Biochemist: The target is tagatose-bisphosphate aldolase from Bacillota: MKRENDGERTMWKWFRKKRITDGEIELILSGTSKDPDPEGWGNTFLYDILELKTGKIIGRCDLRLGNTKTLYIGGNIGYTVYVPYRGKHTAAKACKLLFDVARGFGVKQLIITCNPDNLASYRTCELAGCTLKEIVPVPLDHELYLQGDRYKAIFIKNLVESTD

The starting nanobody, numbered sequentially along its chain, is: QVKLQESGGGLVQPGESLTLSCAVSVRNFRIKAMGWYRQAPGKQREMVASILNNGSAFYLDSVKGRFTVSRDNTKNTVKLQMNSLKPEDTAIYYCNALTFRGADGYDYWGQGTQVTVSS

A model of the two together, with the target as the first chain:
Amino acid sequence: MKRENDGERTMWKWFRKKRITDGEIELILSGTSKDPDPEGWGNTFLYDILELKTGKIIGRCDLRLGNTKTLYIGGNIGYTVYVPYRGKHTAAKACKLLFDVARGFGVKQLIITCNPDNLASYRTCELAGCTLKEIVPVPLDHELYLQGDRYKAIFIKNLVESTD
Amino acid sequence: QVKLQESGGGLVQPGESLTLSCAVSVRNFRIKAMGWYRQAPGKQREMVASILNNGSAFYLDSVKGRFTVSRDNTKNTVKLQMNSLKPEDTAIYYCNALTFRGADGYDYWGQGTQVTVSS
């Protein structure tokens, strides 16, 4: 930690400033936004995925806070790992870090979705510890339908799981 | 389909200015965020500036105060005004757009434009 290790107990300040890392990758905030449509994509936090060993940006991910019909189909988390850096479970590691970020916002549950035939993303959701809830058709009025998506696997991550 | 085309790169002297522009051509996608990354020879690609639909902007510390990112949502363009250029700013500059999909989100990149600041 920094040299001002004076034992300050303003926990929420320190918690909000904490590095988001698992020792292999780090999430670097690159932007935030709010969808003006109240039924849209909610509040989004955008991150670059930094590989610590190399110092390279190897992908991006985002956390989309909200509980709308749009987000049920689109999910609360998005990610992409650039092609040269795939094959190391980076997306699942990024998801796990985003679970910690979401816990800091008091979020109790996240939804992650993927097309059922996208086997890599489906596996990522399983490796991140999500549970498949259902596979549903994309509604005709959802913007993802216009983009060609027809079905989504809906995965759930419960963030308030206790040791009890 | 998202296509990005950068323009405005070139060779300049230290202290001069350049404006980079990126035109975005989209069909069936909404652009959530746009920005600029750069990569110098032998160095890692780094975020230079990012701008969201609401106009919020984020900058690499070493360019803050010298570079300004702006977005024209009606034309789907993003610009990077680069003032007080230094040799260390020499790099290929890439336009980037983030769209929404499910968990497997999509980044789109331009082909890059060279900015060279002579030493």

Structural biologist: All the structures and changes in binding we discuss are predictions, not measurements.

Biochemist: The first mutant is D107->F in CDR3, where the aspartate hydrogen-bonds to target Y82. What happens?

Structural biologist: It is expected to reduce affinity, and no reliable pose emerges. Phenylalanine cannot make that hydrogen bond, and its ring may be too bulky here.

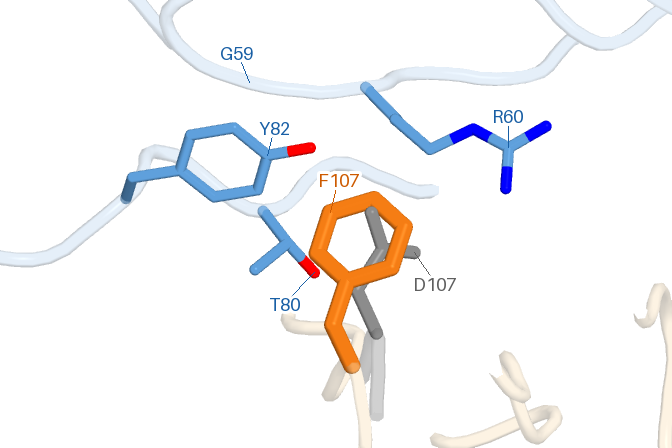
D107->F near target R60, T80 and Y82, with the old side chain gray, the new one orange and target residues blue. Only one of the repeated predictions is pictured each time, with dashes for its possible hydrogen bonds; the text counts only contacts that most of the models share.

Biochemist: What about L52->K in CDR2? The leucine rests against target G31, T32 and L46.

Structural biologist: That ranks lower, with its placement uncertain. A charged side chain probably suits this largely nonpolar contact poorly.

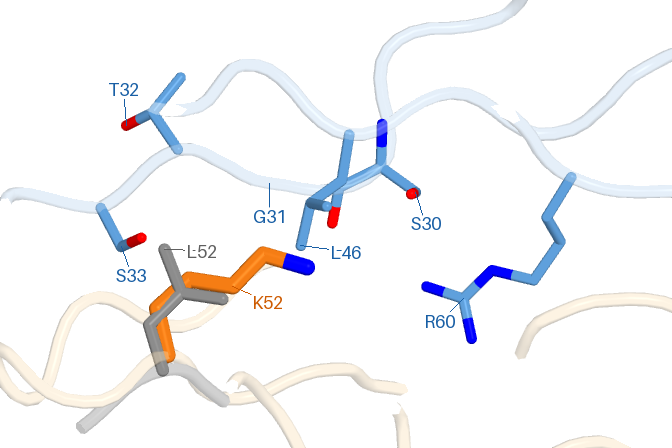
L52->K, laid onto the parent's pose, near target G31, T32 and L46.

Biochemist: In CDR3, F100 lies against target W41. How does F100->I fare?

Structural biologist: It is predicted to be tolerated, with no real change. Isoleucine keeps the W41 contact, so an aromatic ring seems unnecessary in this pose.

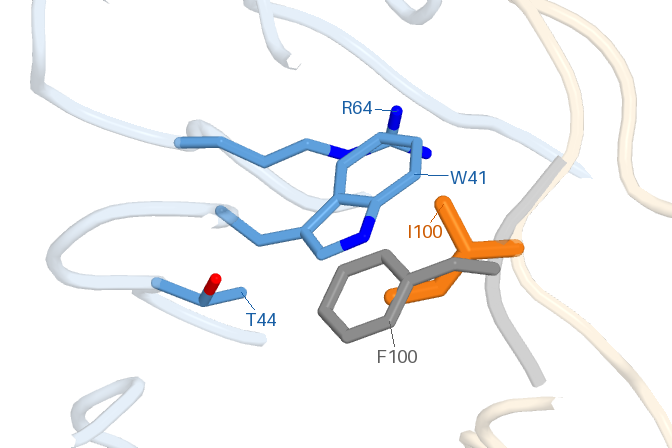
F100->I near target W41, T44 and R64.

Biochemist: And D107->W, replacing the hydrogen-bond partner of target Y82 with tryptophan?

Structural biologist: A predicted loss, without a dependable pose. As with phenylalanine, I suspect a large ring is hard to accommodate.

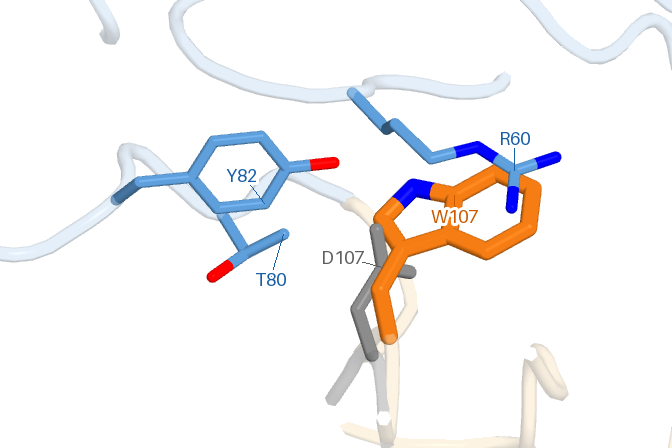
D107->W, laid onto the parent's pose, near target R60, T80 and Y82.

Biochemist: D104, also in CDR3, hydrogen-bonds to target N118. What does D104->G do?

Structural biologist: It ranks about level. Glycine only grazes target Y79, T80 and S121, suggesting that the lost bond contributes little. We still keep the starting sequence.

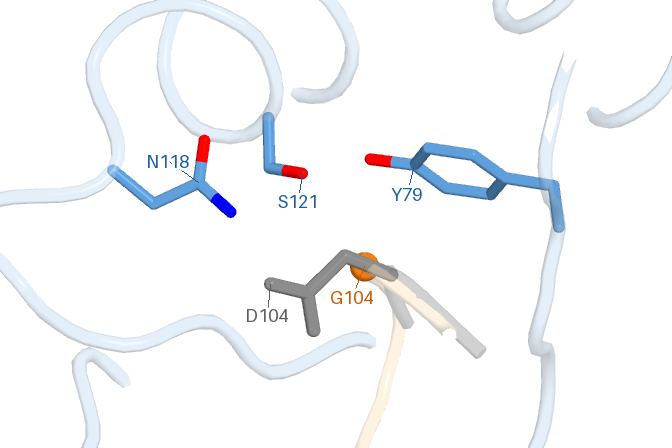
D104->G near target Y79, N118 and S121.

Biochemist: Next door is A103->S. The alanine touches target Y79 and makes backbone-to-backbone hydrogen bonds with Y79 and T113.

Structural biologist: This is expected to enhance affinity greatly, and it becomes the parent sequence. Serine pairs its backbone with target G74 and Y79 and hydrogen-bonds to the backbones of G74, I77 and T113. Its small hydroxyl probably satisfies main-chain groups that a methyl cannot. Binder D104 also gains a salt bridge to target K152, although binder R101 loses its bridge to D149.

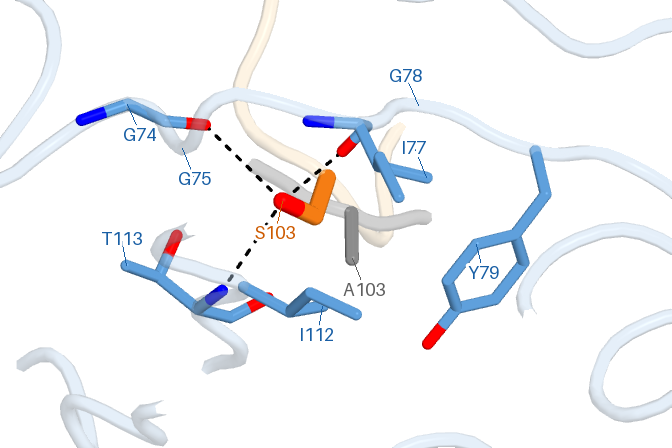
A103->S among target G74, I77, Y79 and T113.

Biochemist: Now S50->K/F58->V/L98->I. In CDR2, S50 brushes target S30, and F58 covers S30 and G31. In CDR3, L98 contacts target L46 and R60.

Structural biologist: The mutant is expected to be a much weaker binder, and it has no trustworthy pose. Crowding by lysine or poorer packing by the branched replacements could be responsible, but we cannot separate their effects.

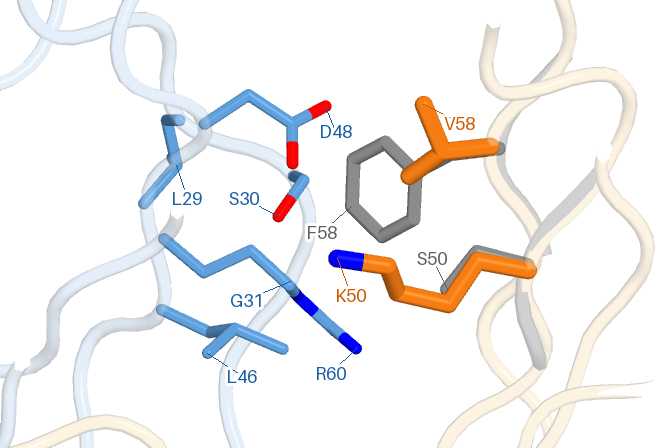
S50->K and F58->V, laid onto the parent's pose, near target S30, G31, L46 and R60.

Biochemist: In this parent, D107 forms a salt bridge with target R60. What about D107->G?

Structural biologist: It is predicted to be very damaging, leaving the binding mode unresolved. The parent may depend on that bridge in its present arrangement.

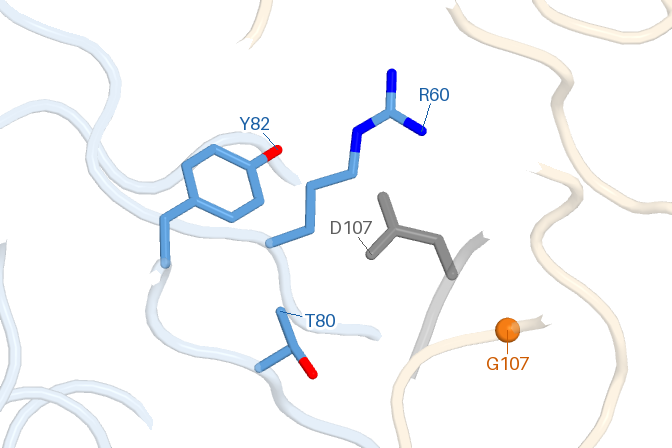
D107->G near target R60, T80 and Y82.

Biochemist: And F100->M? The phenylalanine touches target W41, and its backbone hydrogen-bonds to Q147.

Structural biologist: That ranks far lower, with no convincing pose. Since isoleucine is tolerated in the starting sequence, losing the ring is an incomplete explanation, and the contacts offer no better one.

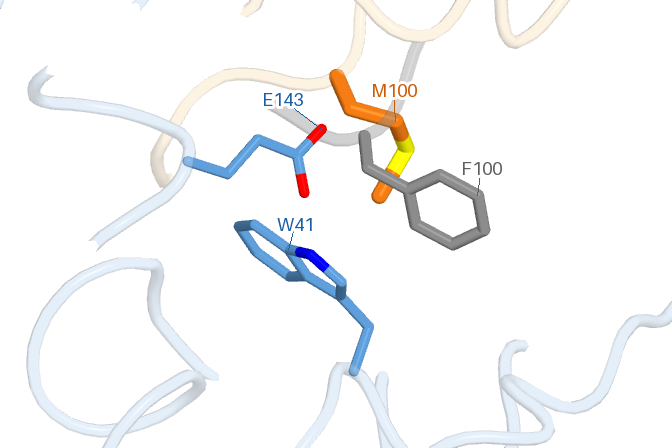
F100->M near target W41 and E143.

Biochemist: G102 in CDR3 lightly touches target W41, R64, G74 and L144. How does G102->E do?

Structural biologist: A large predicted loss. Glutamate forms a salt bridge with target K152 but also approaches the negatively charged D149. The pose shifts, and binder S103 loses its bonds to target G74. Fitting a side chain here seems to disturb the neighboring serine.

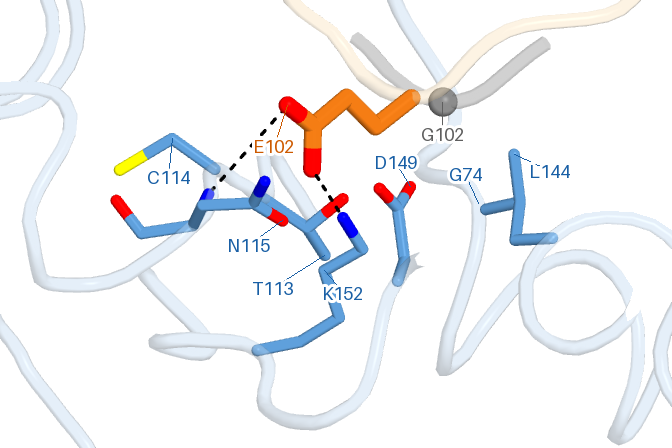
G102->E near target G74, D149 and K152.

Biochemist: Next is F29->L/A33->V/D104->E. In CDR1, F29 contacts target Q147, while A33 just reaches L46 and R60. D104 touches target C114, hydrogen-bonds to N118 and the N115 backbone, and pairs with K152.

Structural biologist: The combination is predicted to be advantageous and becomes the parent sequence. L29 has no persistent target contact, V33 packs against target L46, and E104 keeps the aspartate's partners while adding packing against N118. The pose moves: binder K32 pairs with target D62, and framework Y37 meets target D48 and I57, while binder N28 and R30 lose contacts. That rearrangement may explain the gain, but this mutant alone cannot credit any one substitution.

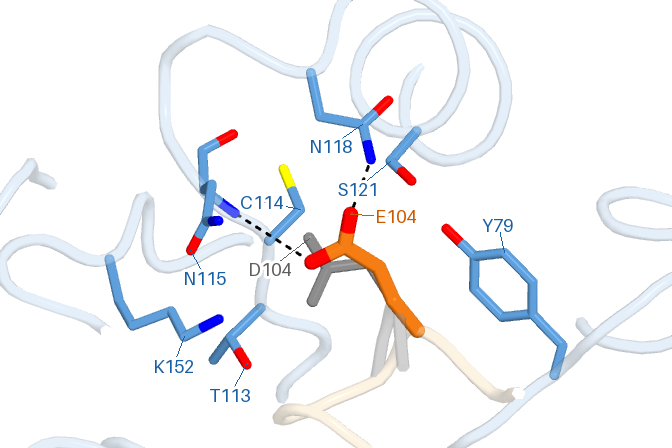
D104->E near target C114, N115, N118 and K152.

Biochemist: Then K32->Y/V33->L/E104->D? K32, in CDR1, bridges to target D62 but lies near the positive R64. V33 sits on target L46, and E104 engages C114, N115, N118 and K152.

Structural biologist: This is expected to reduce affinity sharply, and the complex cannot be placed reliably. It removes a charge pair, enlarges a packed side chain and shortens the acid, and any of these could contribute.

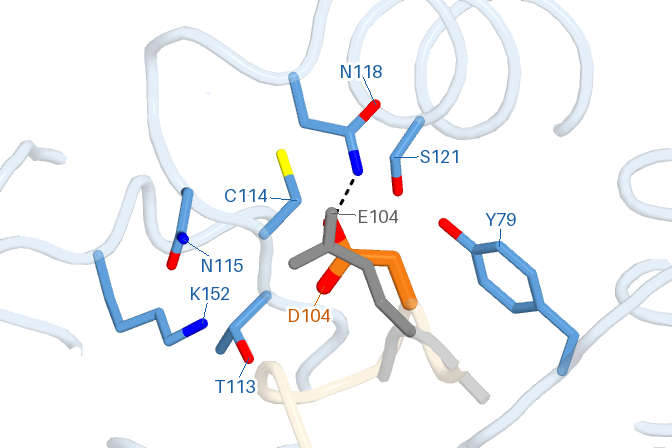
E104->D near target N115, N118 and K152.

Biochemist: What about S50->N/F58->Q/F100->Y? S50 now hydrogen-bonds to the backbone of target S30. F58 covers target L29, S30 and G31, and F100 lies against D62, G78 and Y79.

Structural biologist: It ranks lower. N50 keeps the backbone bond, but Q58 loses target L29. Y100 hydrogen-bonds to target D62, while binder K32 loses its bridge to that residue. Competition for D62 or reduced packing is plausible, though neither is tested alone.

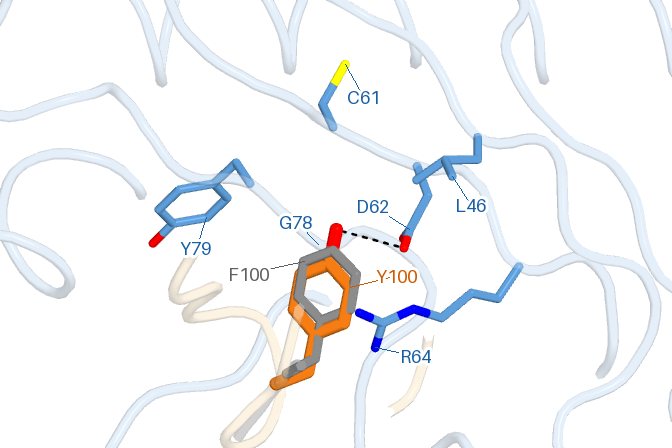
F100->Y near target D62, R64, G78 and Y79.

Biochemist: Consider E104->F, at the glutamate that contacts target C114, N115, N118 and K152.

Structural biologist: Predicted affinity is essentially unchanged, so the parent stays. Phenylalanine packs against target N118, and binder S103 gains contact with target I112. Packing may offset the missing polar bonds, and the charge appears dispensable.

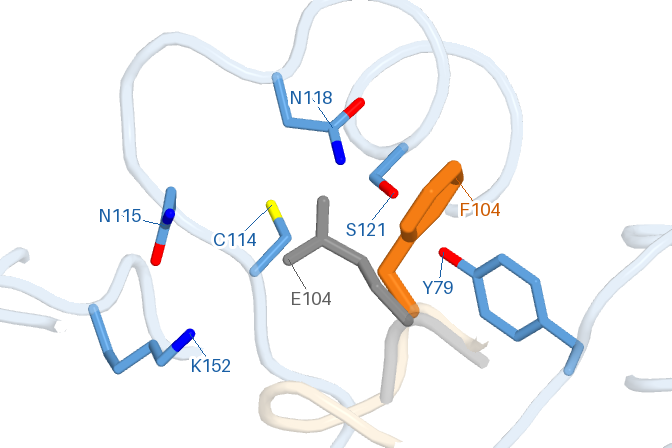
E104->F near target C114, N118 and K152.

Biochemist: The backbone of G102 now hydrogen-bonds to target R64. What does G102->L do?

Structural biologist: It is expected to be a far weaker binder, with no settled pose. Both charged and nonpolar replacements fare badly, which suggests the loop needs glycine's small size or backbone freedom.

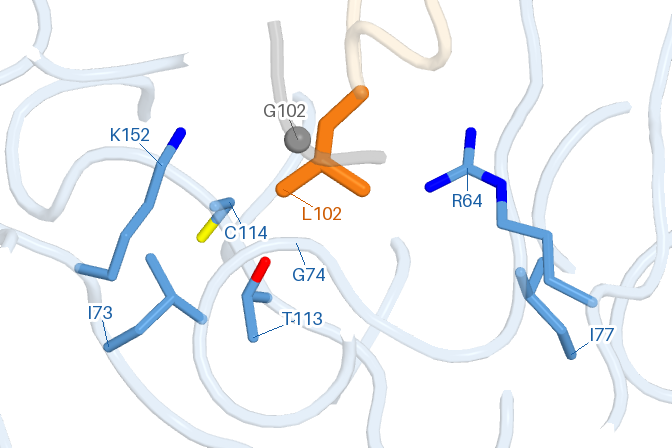
G102->L near target R64, G74 and T113.

Biochemist: And E104->D by itself, shortening the side chain that reaches target C114, N115, N118 and K152?

Structural biologist: It ranks much lower. Aspartate keeps the hydrogen bonds and salt bridge but loses the packing against N118. The pose shifts, separating binder K32 from target D62 and binder Y37 from D48 and I57, while some earlier CDR1 contacts return. Perhaps the shorter acid reaches its partners only by pulling the nanobody out of position. That fits the tolerance of phenylalanine, and suggests glutamate matters to the earlier combined gain.

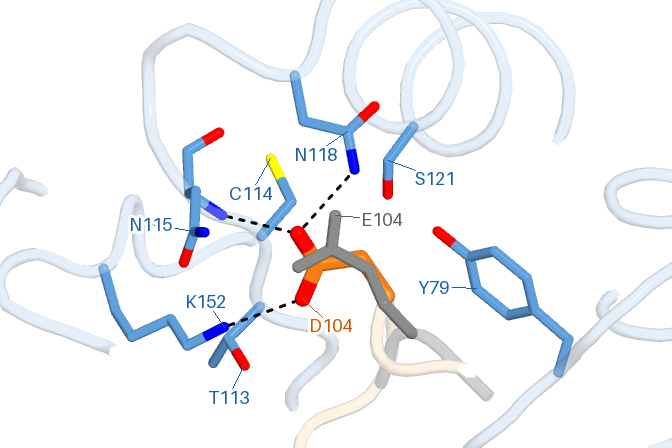
E104->D near target C114, N115, N118 and K152.

Biochemist: What about D107->G in this parent? The aspartate bridges to target R60 and rests against Y82.

Structural biologist: Here it is expected to enhance affinity, and it becomes the parent sequence. Glycine only skims target T80 and Y82, while binder N96 gains a hydrogen bond to Y82. The same substitution is a large predicted loss in the earlier parent, so the shifted pose may make the bridge expendable and the extra room useful.

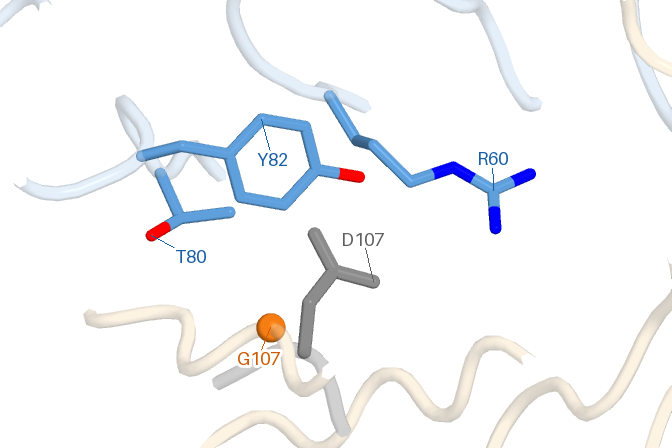
D107->G beside target R60, T80 and Y82.

Biochemist: And F58->Y, on the ring covering target L29, S30 and G31?

Structural biologist: It ranks about the same and is not carried forward. Tyrosine keeps those contacts, and its hydroxyl appears to add nothing.

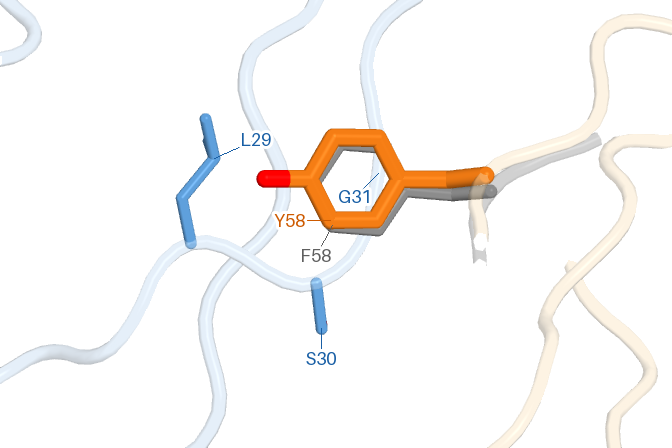
F58->Y near target L29, S30 and G31.

Biochemist: Which design is best overall?

Structural biologist: The one carrying F29->L/A33->V/A103->S/D104->E/D107->G. It ranks far above the start, and its interface is predicted with confidence: QVKLQESGGGLVQPGESLTLSCAVSVRNLRIKVMGWYRQAPGKQREMVASILNNGSAFYLDSVKGRFTVSRDNTKNTVKLQMNSLKPEDTAIYYCNALTFRGSEGYGYWGQGTQVTVSS

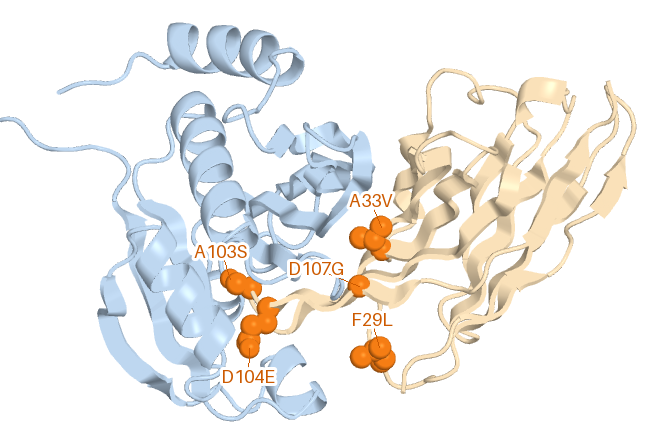
The final complex, with the target pale blue, the binder pale orange and side chains that differ from the start as orange spheres.

Biochemist: So what does this target want from a binder?

Structural biologist: The predictions favor a CDR3 that fits closely against the target's main chain. That means glycine at binder position 102 and serine at 103, bonding to the backbones of target G74, I77, Y79 and T113. At 104, glutamate reaches target N118 and K152, and phenylalanine does about as well. Glycine at 107 is favored only in the shifted pose.

Around that loop, the modelled interface has nonpolar binder side chains: V33 on target L46, L98 on R60, F100 on G78 and Y79, and an aromatic residue at 58 over L29 to G31. Binder K32 supplies a positive charge for target D62, and framework Y37 bonds to D48 and R60, although the individual contributions of several of these are untested.

The predictions disfavor glutamate or leucine at 102 and, in the parents where they appear, lysine at 52, methionine at 100 and large rings at 107. Once the pose has shifted, avoid aspartate at 104, even though it keeps its salt bridge.